Client: An exposed phenylalanine, flanked by acidic residues, ends a helix in my target, the KH-like domain of the GTPase Der from Wolinella succinogenes.

Target: RRIPTSILNKTIMEASARHPLPSDHGKIVRIYYATQYGVCPPQISLVMNRPNSLHFSYKRYVVNFLRDRFDFEGSPILIRARKRG

Starting antibody Fv: VH: EVQLVESGAEVKKPGSSVKVSCKASGDTSNIPKNSWVRQAPGQGLEWMGGIILILERTNYAQKFQGRVTITADESTSTAYMELSSLRSEDTAVYYCARRLYAEVSPYGTKRTGLVWGQGTTVTVSS VL: QSALTQPASVSGSLGQSVTISCTGSSSDIGGLRYVSWYQQHPGKAPNLMIYDTERASGVSNRFSGSKSGNTASLTISGLQAEDEADYYCSSYTRSRLLVFGGGTKLTVL

A model of the two together, with the target as the first chain:
Amino acid sequence: RRIPTSILNKTIMEASARHPLPSDHGKIVRIYYATQYGVCPPQISLVMNRPNSLHFSYKRYVVNFLRDRFDFEGSPILIRARKRG
Amino acid sequence: EVQLVESGAEVKKPGSSVKVSCKASGDTSNIPKNSWVRQAPGQGLEWMGGIILILERTNYAQKFQGRVTITADESTSTAYMELSSLRSEDTAVYYCARRLYAEVSPYGTKRTGLVWGQGTTVTVSS
Amino acid sequence: QSALTQPASVSGSLGQSVTISCTGSSSDIGGLRYVSWYQQHPGKAPNLMIYDTERASGVSNRFSGSKSGNTASLTISGLQAEDEADYYCSSYTRSRLLVFGGGTKLTVL
Repeated sequence: RRIPTSILNKTIMEASARHPLPSDHGKIVRIYYATQYGVCPPQISLVMNRPNSLHFSYKRYVVNFLRDRFDFEGSPILIRARKRG
Repeated sequence: EVQLVESGAEVKKPGSSVKVSCKASGDTSNIPKNSWVRQAPGQGLEWMGGIILILERTNYAQKFQGRVTITADESTSTAYMELSSLRSEDTAVYYCARRLYAEVSPYGTKRTGLVWGQGTTVTVSS
Repeated sequence: QSALTQPASVSGSLGQSVTISCTGSSSDIGGLRYVSWYQQHPGKAPNLMIYDTERASGVSNRFSGSKSGNTASLTISGLQAEDEADYYCSSYTRSRLLVFGGGTKLTVL
């Protein structure tokens, strides 16, 4: 089952506001929006200005945040980063 | 702090239905996962089902599939559990329980378990 | 049918330590997930004691949780009379359904 895009984005923005991504060589790393591109397992794309700066530890944080908010408990969640454009 | 207050005790006849309410007091901006757990006299805890309010998604234990309906009213911060076709073995205390959002961080997750209501006694007898 | 197995009862003397086990089925559980421990005194709602391996806020450090393989344990050291209660573990199935163990009655001698 898909998560409504507005709810997914609100949740992702909350996660990044609580614990911002570390800067990359003095530049701000931002998540512009998220989309769900698959189900079983949930597959989520983060559209970012600097996708190569999405480190494993932050990816795991996002996964845990989504599990806590949604019904993904005990499920793998696939996160990928994509550049805007 | 979140407190859960359930509706009062009920006495029901076999074949009827019961609807128990569970109101969260205080923080109405909290979007909890709500669960219903029952406990027959002298018995253990039995999960019946739950609802994720932000998704409006319900899950039911197989044993209760078809007899239980869980709903919520976001405007009043109240969840409901309705159990139909009551039998004497449905005599139990019915708890609402909510899982509050965990403290999730890049350094770890401090998860919480269930916060429980006071329980609603439902007695099914002829 | 219980997917989590607990002993029906355990006992210990004042000041002793006791351990209550919770063992999951490998088929439906697939491994213990977010195991919680709840204490329930007669006539009262359950109270959260341990979530995963962390003590809940306000819970005495006499209570500790651990997990190894498909078994979780609640250990209570320095037993006090007030520890006499029923204890339940909980976990999630592969289908994200919550399950409880059958409960363990702790008697303090």

Consultant: That is F70. Binder residues carry HC or LC for heavy or light chain, target residues have no prefix, and numbering is sequential along each chain. All structures and binding changes here are computational predictions, not observations. The template is the best design so far.

Client: In CDR-H3, HC R99 pairs with E73, HC Y101 lies against D68 and R69, and HC V104 against Y61. Is binding better or worse with HC R99H, Y101W and V104S?

Consultant: Worse, the prediction says. No reliable pose emerges, so contacts cannot explain why.

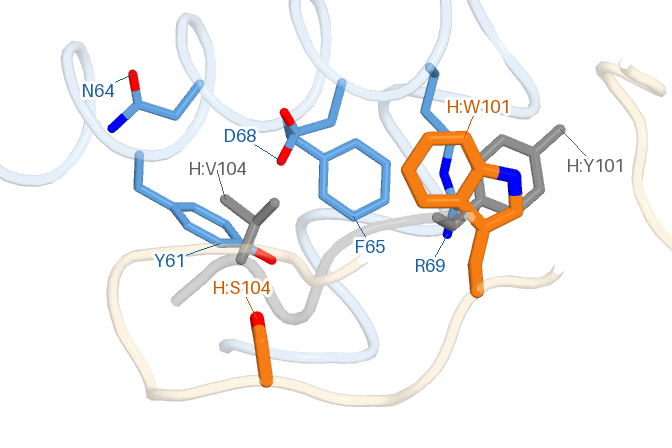
HC Y101W and V104S near Y61, D68 and R69, with old side chains gray, new ones orange and target residues blue. Throughout, dashed lines are the polar contacts of just the one model drawn; some don't hold up in repeat predictions, and the text doesn't count them.

Client: LC R96 in CDR-L3 hydrogen-bonds to the D71 backbone. Claim: LC R96K beats the template. Agree or disagree?

Consultant: Disagree; predicted binding is about equal. Lysine keeps the bond and the charge, which probably suffices.

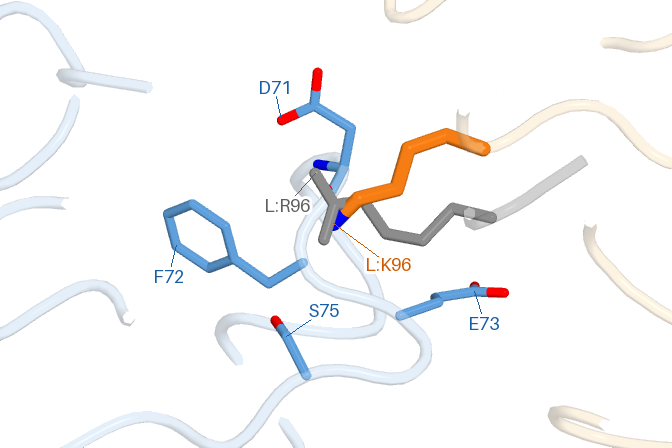
LC R96K beside D71, F72 and E73.

Client: HC R57 in CDR-H2 pairs with D71 near R1, HC R111 in CDR-H3 grazes N64, and LC R33 in CDR-L1 touches G74. Tag HC R57E and R111G with LC R33Y: better, worse or tie.

Consultant: A predicted tie. The pose shifts, HC E57 pairs with R1, and LC Y33 bonds to the G74 backbone. HC K33 loses its backbone bonds, perhaps offsetting those gains.

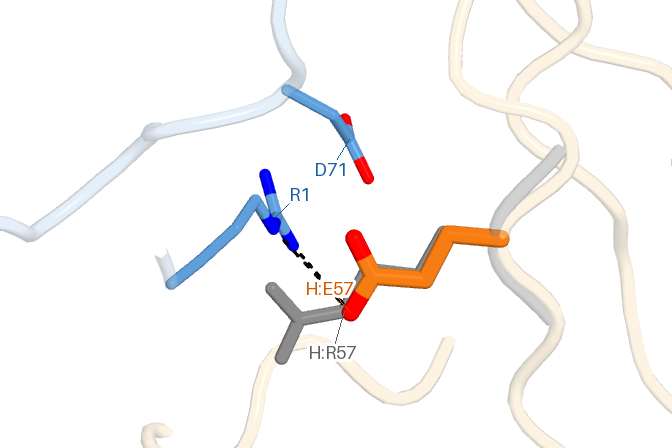
HC R57E beside R1 and D71.

Client: HC I54 in CDR-H2 rests on I7. What's the verdict on HC I54W?

Consultant: Unfavourable, with weaker predicted binding. The pose is uncertain, but tryptophan may be too bulky here.

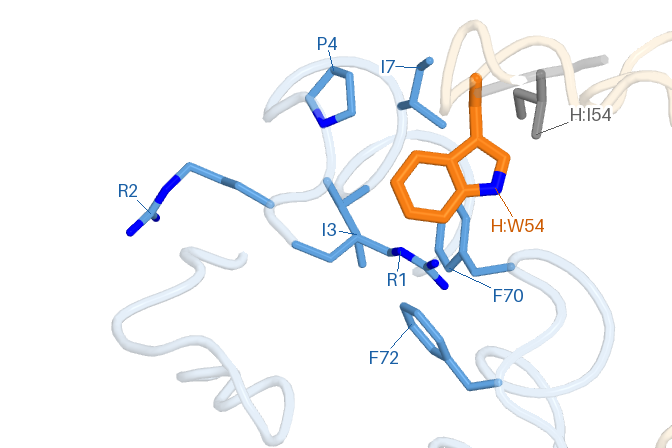
HC I54W near I3, I7 and F70.

Client: HC Y101 contacts D68 and R69, while HC T109, also in CDR-H3, has no stable partner. With HC Y101P and T109V, do we lose affinity?

Consultant: No, a large gain is predicted, making this the template. HC P101 only brushes D68, and HC V109 meets N64. In the shifted pose, HC N30 bonds to R69 and HC K33 switches from E73 to D71. Proline may stiffen the loop while valine adds packing, but their effects cannot be separated.

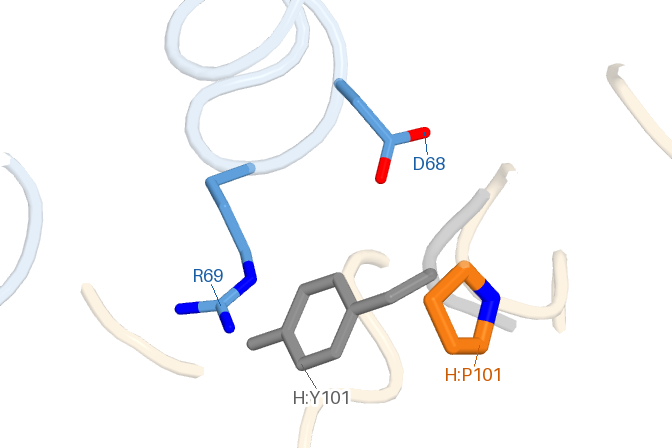
HC Y101P beside D68 and R69.

Client: LC R94 in CDR-L3 makes no lasting contact. Is LC R94S better or worse?

Consultant: Most likely neither, as modelled. Serine finds no partner either, so the position seems peripheral.

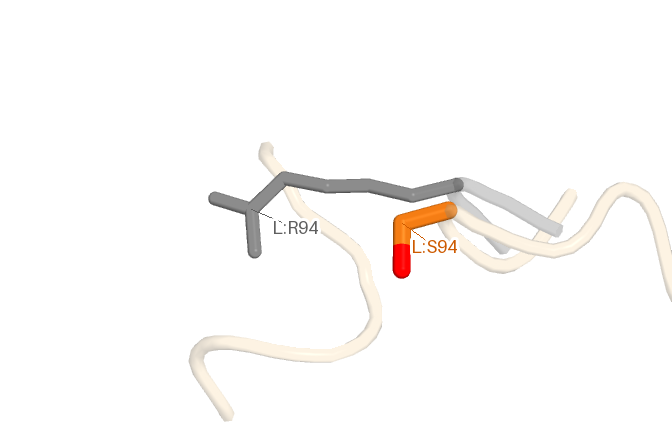
LC R94S, with no target residue close enough to draw.

Client: HC P106 in CDR-H3 sits against H19 and Y61. Claim: the HC P106L variant binds better. Agreed?

Consultant: No, it computes as about equal. Leucine keeps Y61 and trades H19 for Y58, apparently an even exchange.

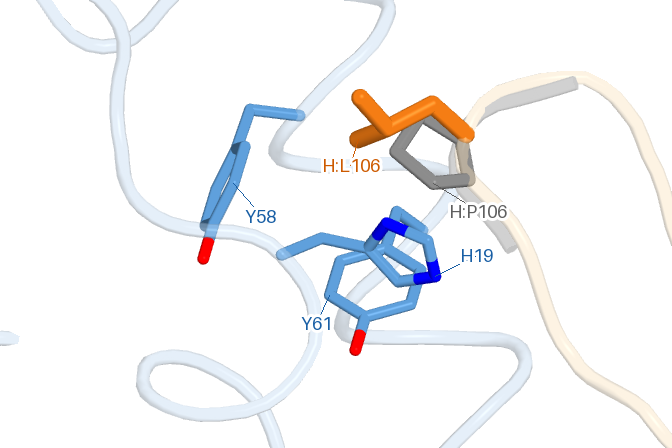
HC P106L among H19, Y58 and Y61.

Client: LC R33 now only skims G74. How would you tag LC R33K?

Consultant: Tie, by prediction. Lysine holds no contact, but there was probably little to lose.

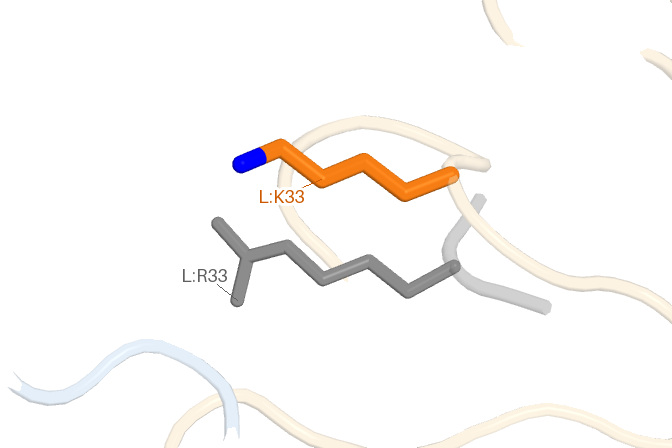
LC R33K, with the old binder overlaid on the new pose and no target residue nearby.

Client: HC K33 in CDR-H1 pairs with D71, and HC L55 in CDR-H2 covers I7 and F70. Your verdict on HC K33Q with L55Y?

Consultant: Unfavourable: modelled binding weakens. Tyrosine reaches R1, F70 and F72, while glutamine only grazes D68. Losing lysine's salt bridge is a plausible cause, though tyrosine also leaves I7.

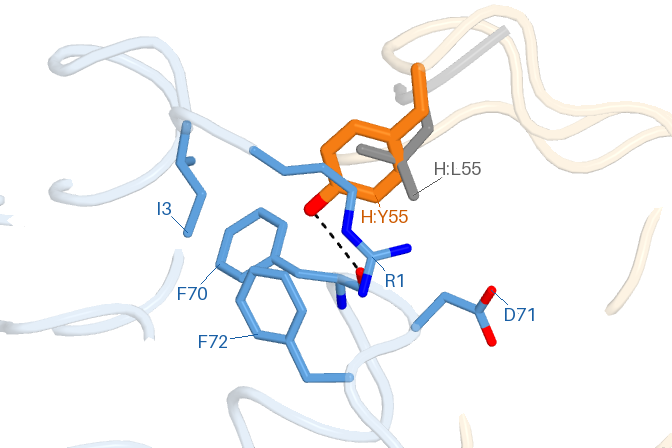
HC L55Y near R1, F70 and F72, with the old binder overlaid on the new pose.

Client: HC R57 now bonds to the R2 backbone, HC V104 nestles among Y61, N64 and F65, and LC R33 skims G74. Do HC R57Q and V104P with LC R33K cost affinity?

Consultant: Yes, predicted affinity falls sharply. Glutamine bonds to R1, proline keeps valine's partners and lysine is free, but HC N30 releases R69 and HC S105 releases H19. The LC mutation was neutral alone, which points to the HC pair; proline might distort the loop here.

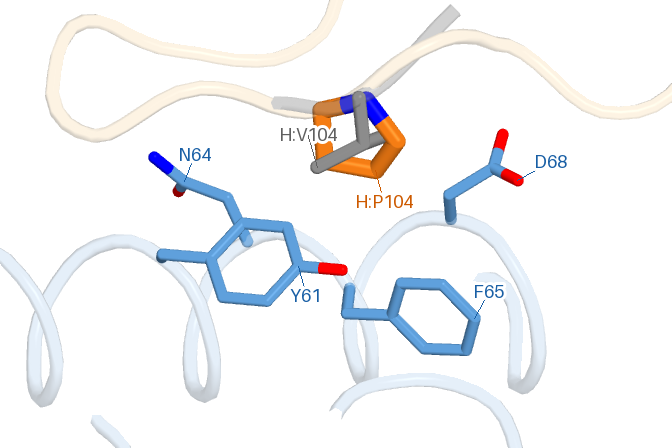
HC V104P among Y61, N64 and F65.

Client: LC R96 contacts D71, F72 and S75, and HC R57 holds the R2 backbone. Is HC R57L with LC R96V better or worse?

Consultant: Worse is the expectation. Leucine touches R1 and valine scarcely reaches E73. Neither side chain can replace arginine's hydrogen bonds, which may explain it.

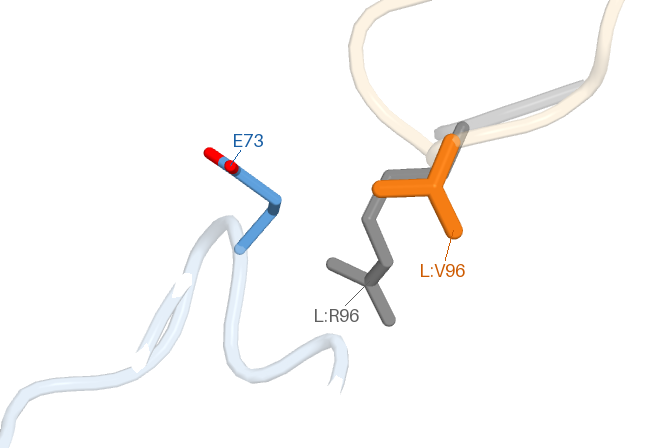
LC R96V near E73, with the old binder overlaid on the new pose.

Client: HC L55 covers I7 and F70, HC R57 holds R2, and HC S105 in CDR-H3 touches H19. Claim: HC L55Y, R57P and S105R improve binding. Agree?

Consultant: Disagree; predicted binding is far worse. Without a dependable pose, the cause stays open.

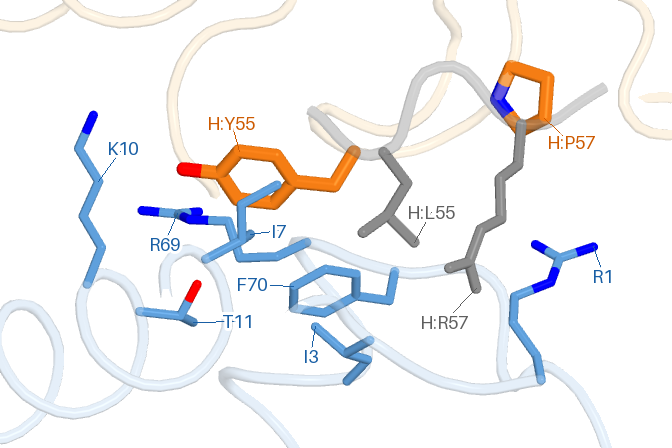
HC L55Y and R57P near I3, I7 and F70.

Client: HC K33 pairs with D71, HC R99 with D68 and D71, and HC P106 touches H19 and Y61. Tag the HC K33N, R99K and P106V variant.

Consultant: Worse, by a wide computed margin. Valine keeps proline's partners, but the other two positions lose their salt bridges, the likeliest cause. Lysine retains the charge yet may lack arginine's reach.

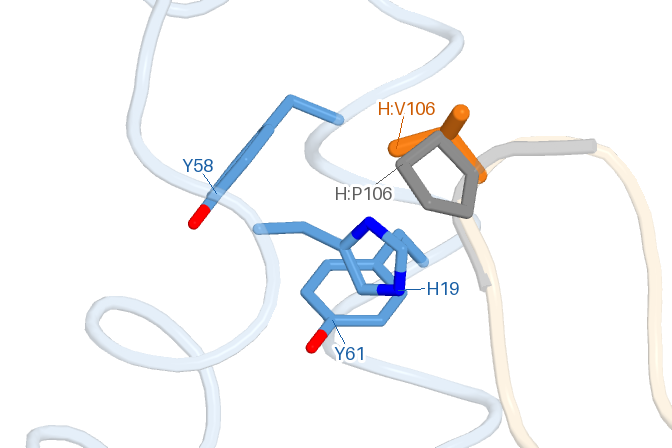
HC P106V beside H19, Y58 and Y61.

Client: HC P32 in CDR-H1 lightly brushes D68 and R69. What's the verdict on HC P32V?

Consultant: Favourable: predicted binding improves, and this becomes the template. Valine settles against R69 and HC V104 gains D68, although HC N30 lets go of R69. Closer packing or a freer backbone could be responsible.

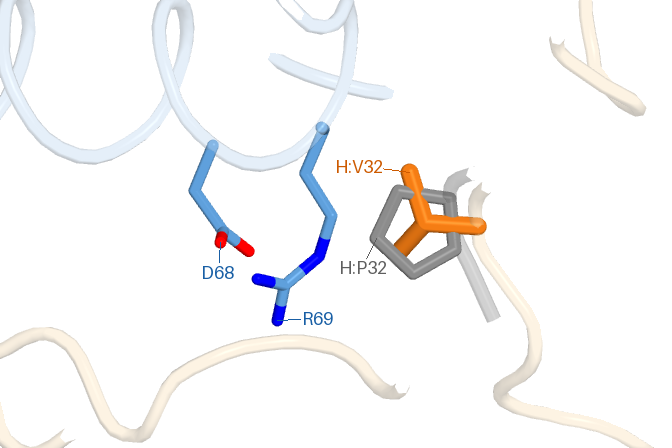
HC P32V beside D68 and R69.

Client: HC I54 touches I7 and F70, and HC R99 now pairs with D68, D71 and E73. If we make HC I54L and R99A, do we lose affinity?

Consultant: Yes, computed affinity drops steeply. Leucine keeps only I7, and alanine reaches nothing. Stripping the positive partner from that acidic cluster probably matters, though neither mutation is isolated.

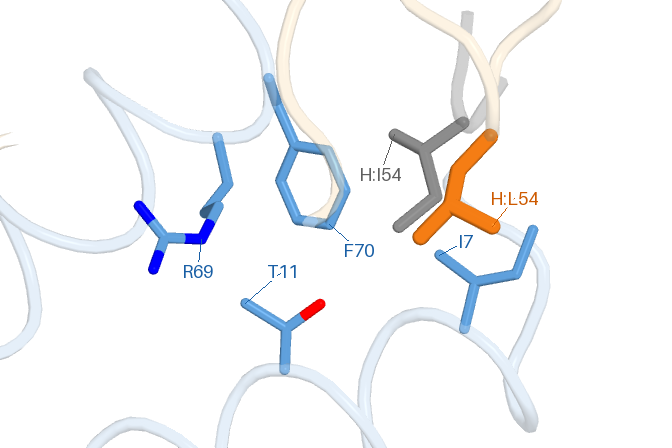
HC I54L near I7, T11 and F70.

Client: HC I52 in CDR-H2 touches D71, HC S105 touches H19, and LC R33 touches G74. Are HC I52V and S105T with LC R33K better or worse?

Consultant: Better, by prediction, so all three join the template. Valine contacts F70 and D71, threonine keeps H19, and lysine leaves G74. HC R57 moves from the like-charged R1 to bond with the F70 and D71 backbones. That rearrangement may help, but no single mutation earns the credit.

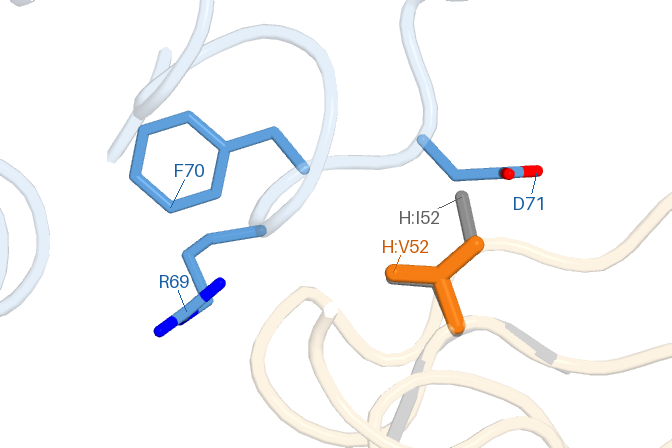
HC I52V beside R69, F70 and D71.

Client: HC V104 fits among Y61, N64, F65 and D68. Claim: HC V104Y beats the template. Agree or disagree?

Consultant: Disagree; it is predicted to bind far worse. It gains a backbone bond to H19 but loses F65, while HC V109 leaves N64, and HC R111 and LC R96 lose bonds to E73. The ring is probably too large for this hollow.

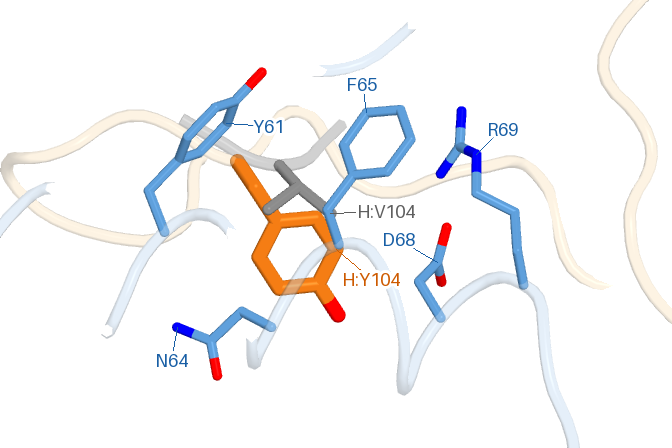
HC V104Y among Y61, N64, F65 and D68.

Client: Which design comes out best?

Consultant: The one carrying HC P32V, I52V, Y101P, S105T and T109V with LC R33K. It is predicted to bind far better than the start, with a confidently modelled interface.

Final design: VH: EVQLVESGAEVKKPGSSVKVSCKASGDTSNIVKNSWVRQAPGQGLEWMGGIVLILERTNYAQKFQGRVTITADESTSTAYMELSSLRSEDTAVYYCARRLPAEVTPYGVKRTGLVWGQGTTVTVSS VL: QSALTQPASVSGSLGQSVTISCTGSSSDIGGLKYVSWYQQHPGKAPNLMIYDTERASGVSNRFSGSKSGNTASLTISGLQAEDEADYYCSSYTRSRLLVFGGGTKLTVL

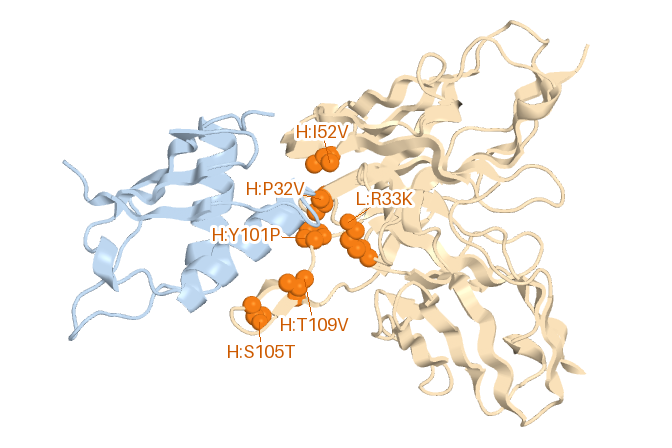
The final complex, with the target pale blue, the binder pale orange and mutated side chains as orange spheres.

Client: What does this target want from a binder?

Consultant: The predictions favour positive side chains facing its acidic stretch: HC R99 at D68 and D71, HC K33 and R57 at D71, and HC R111 at E73. LC position 96 suits a long hydrogen-bond donor, arginine or lysine, for the neighbouring backbone.

They also favour compact nonpolar side chains: HC V52, I54 and L55 over the F70 and I7 patch, HC V32 and P101 against R69, HC V104 among Y61, N64 and F65, and HC V109 on N64. HC T105 and P106 cover H19, while LC positions 33 and 94 tolerate the substitutions tried.

They argue against large aromatics at HC positions 54 and 104. Variants replacing HC K33, L55 or R99 also always fare worse, although each carries other mutations too.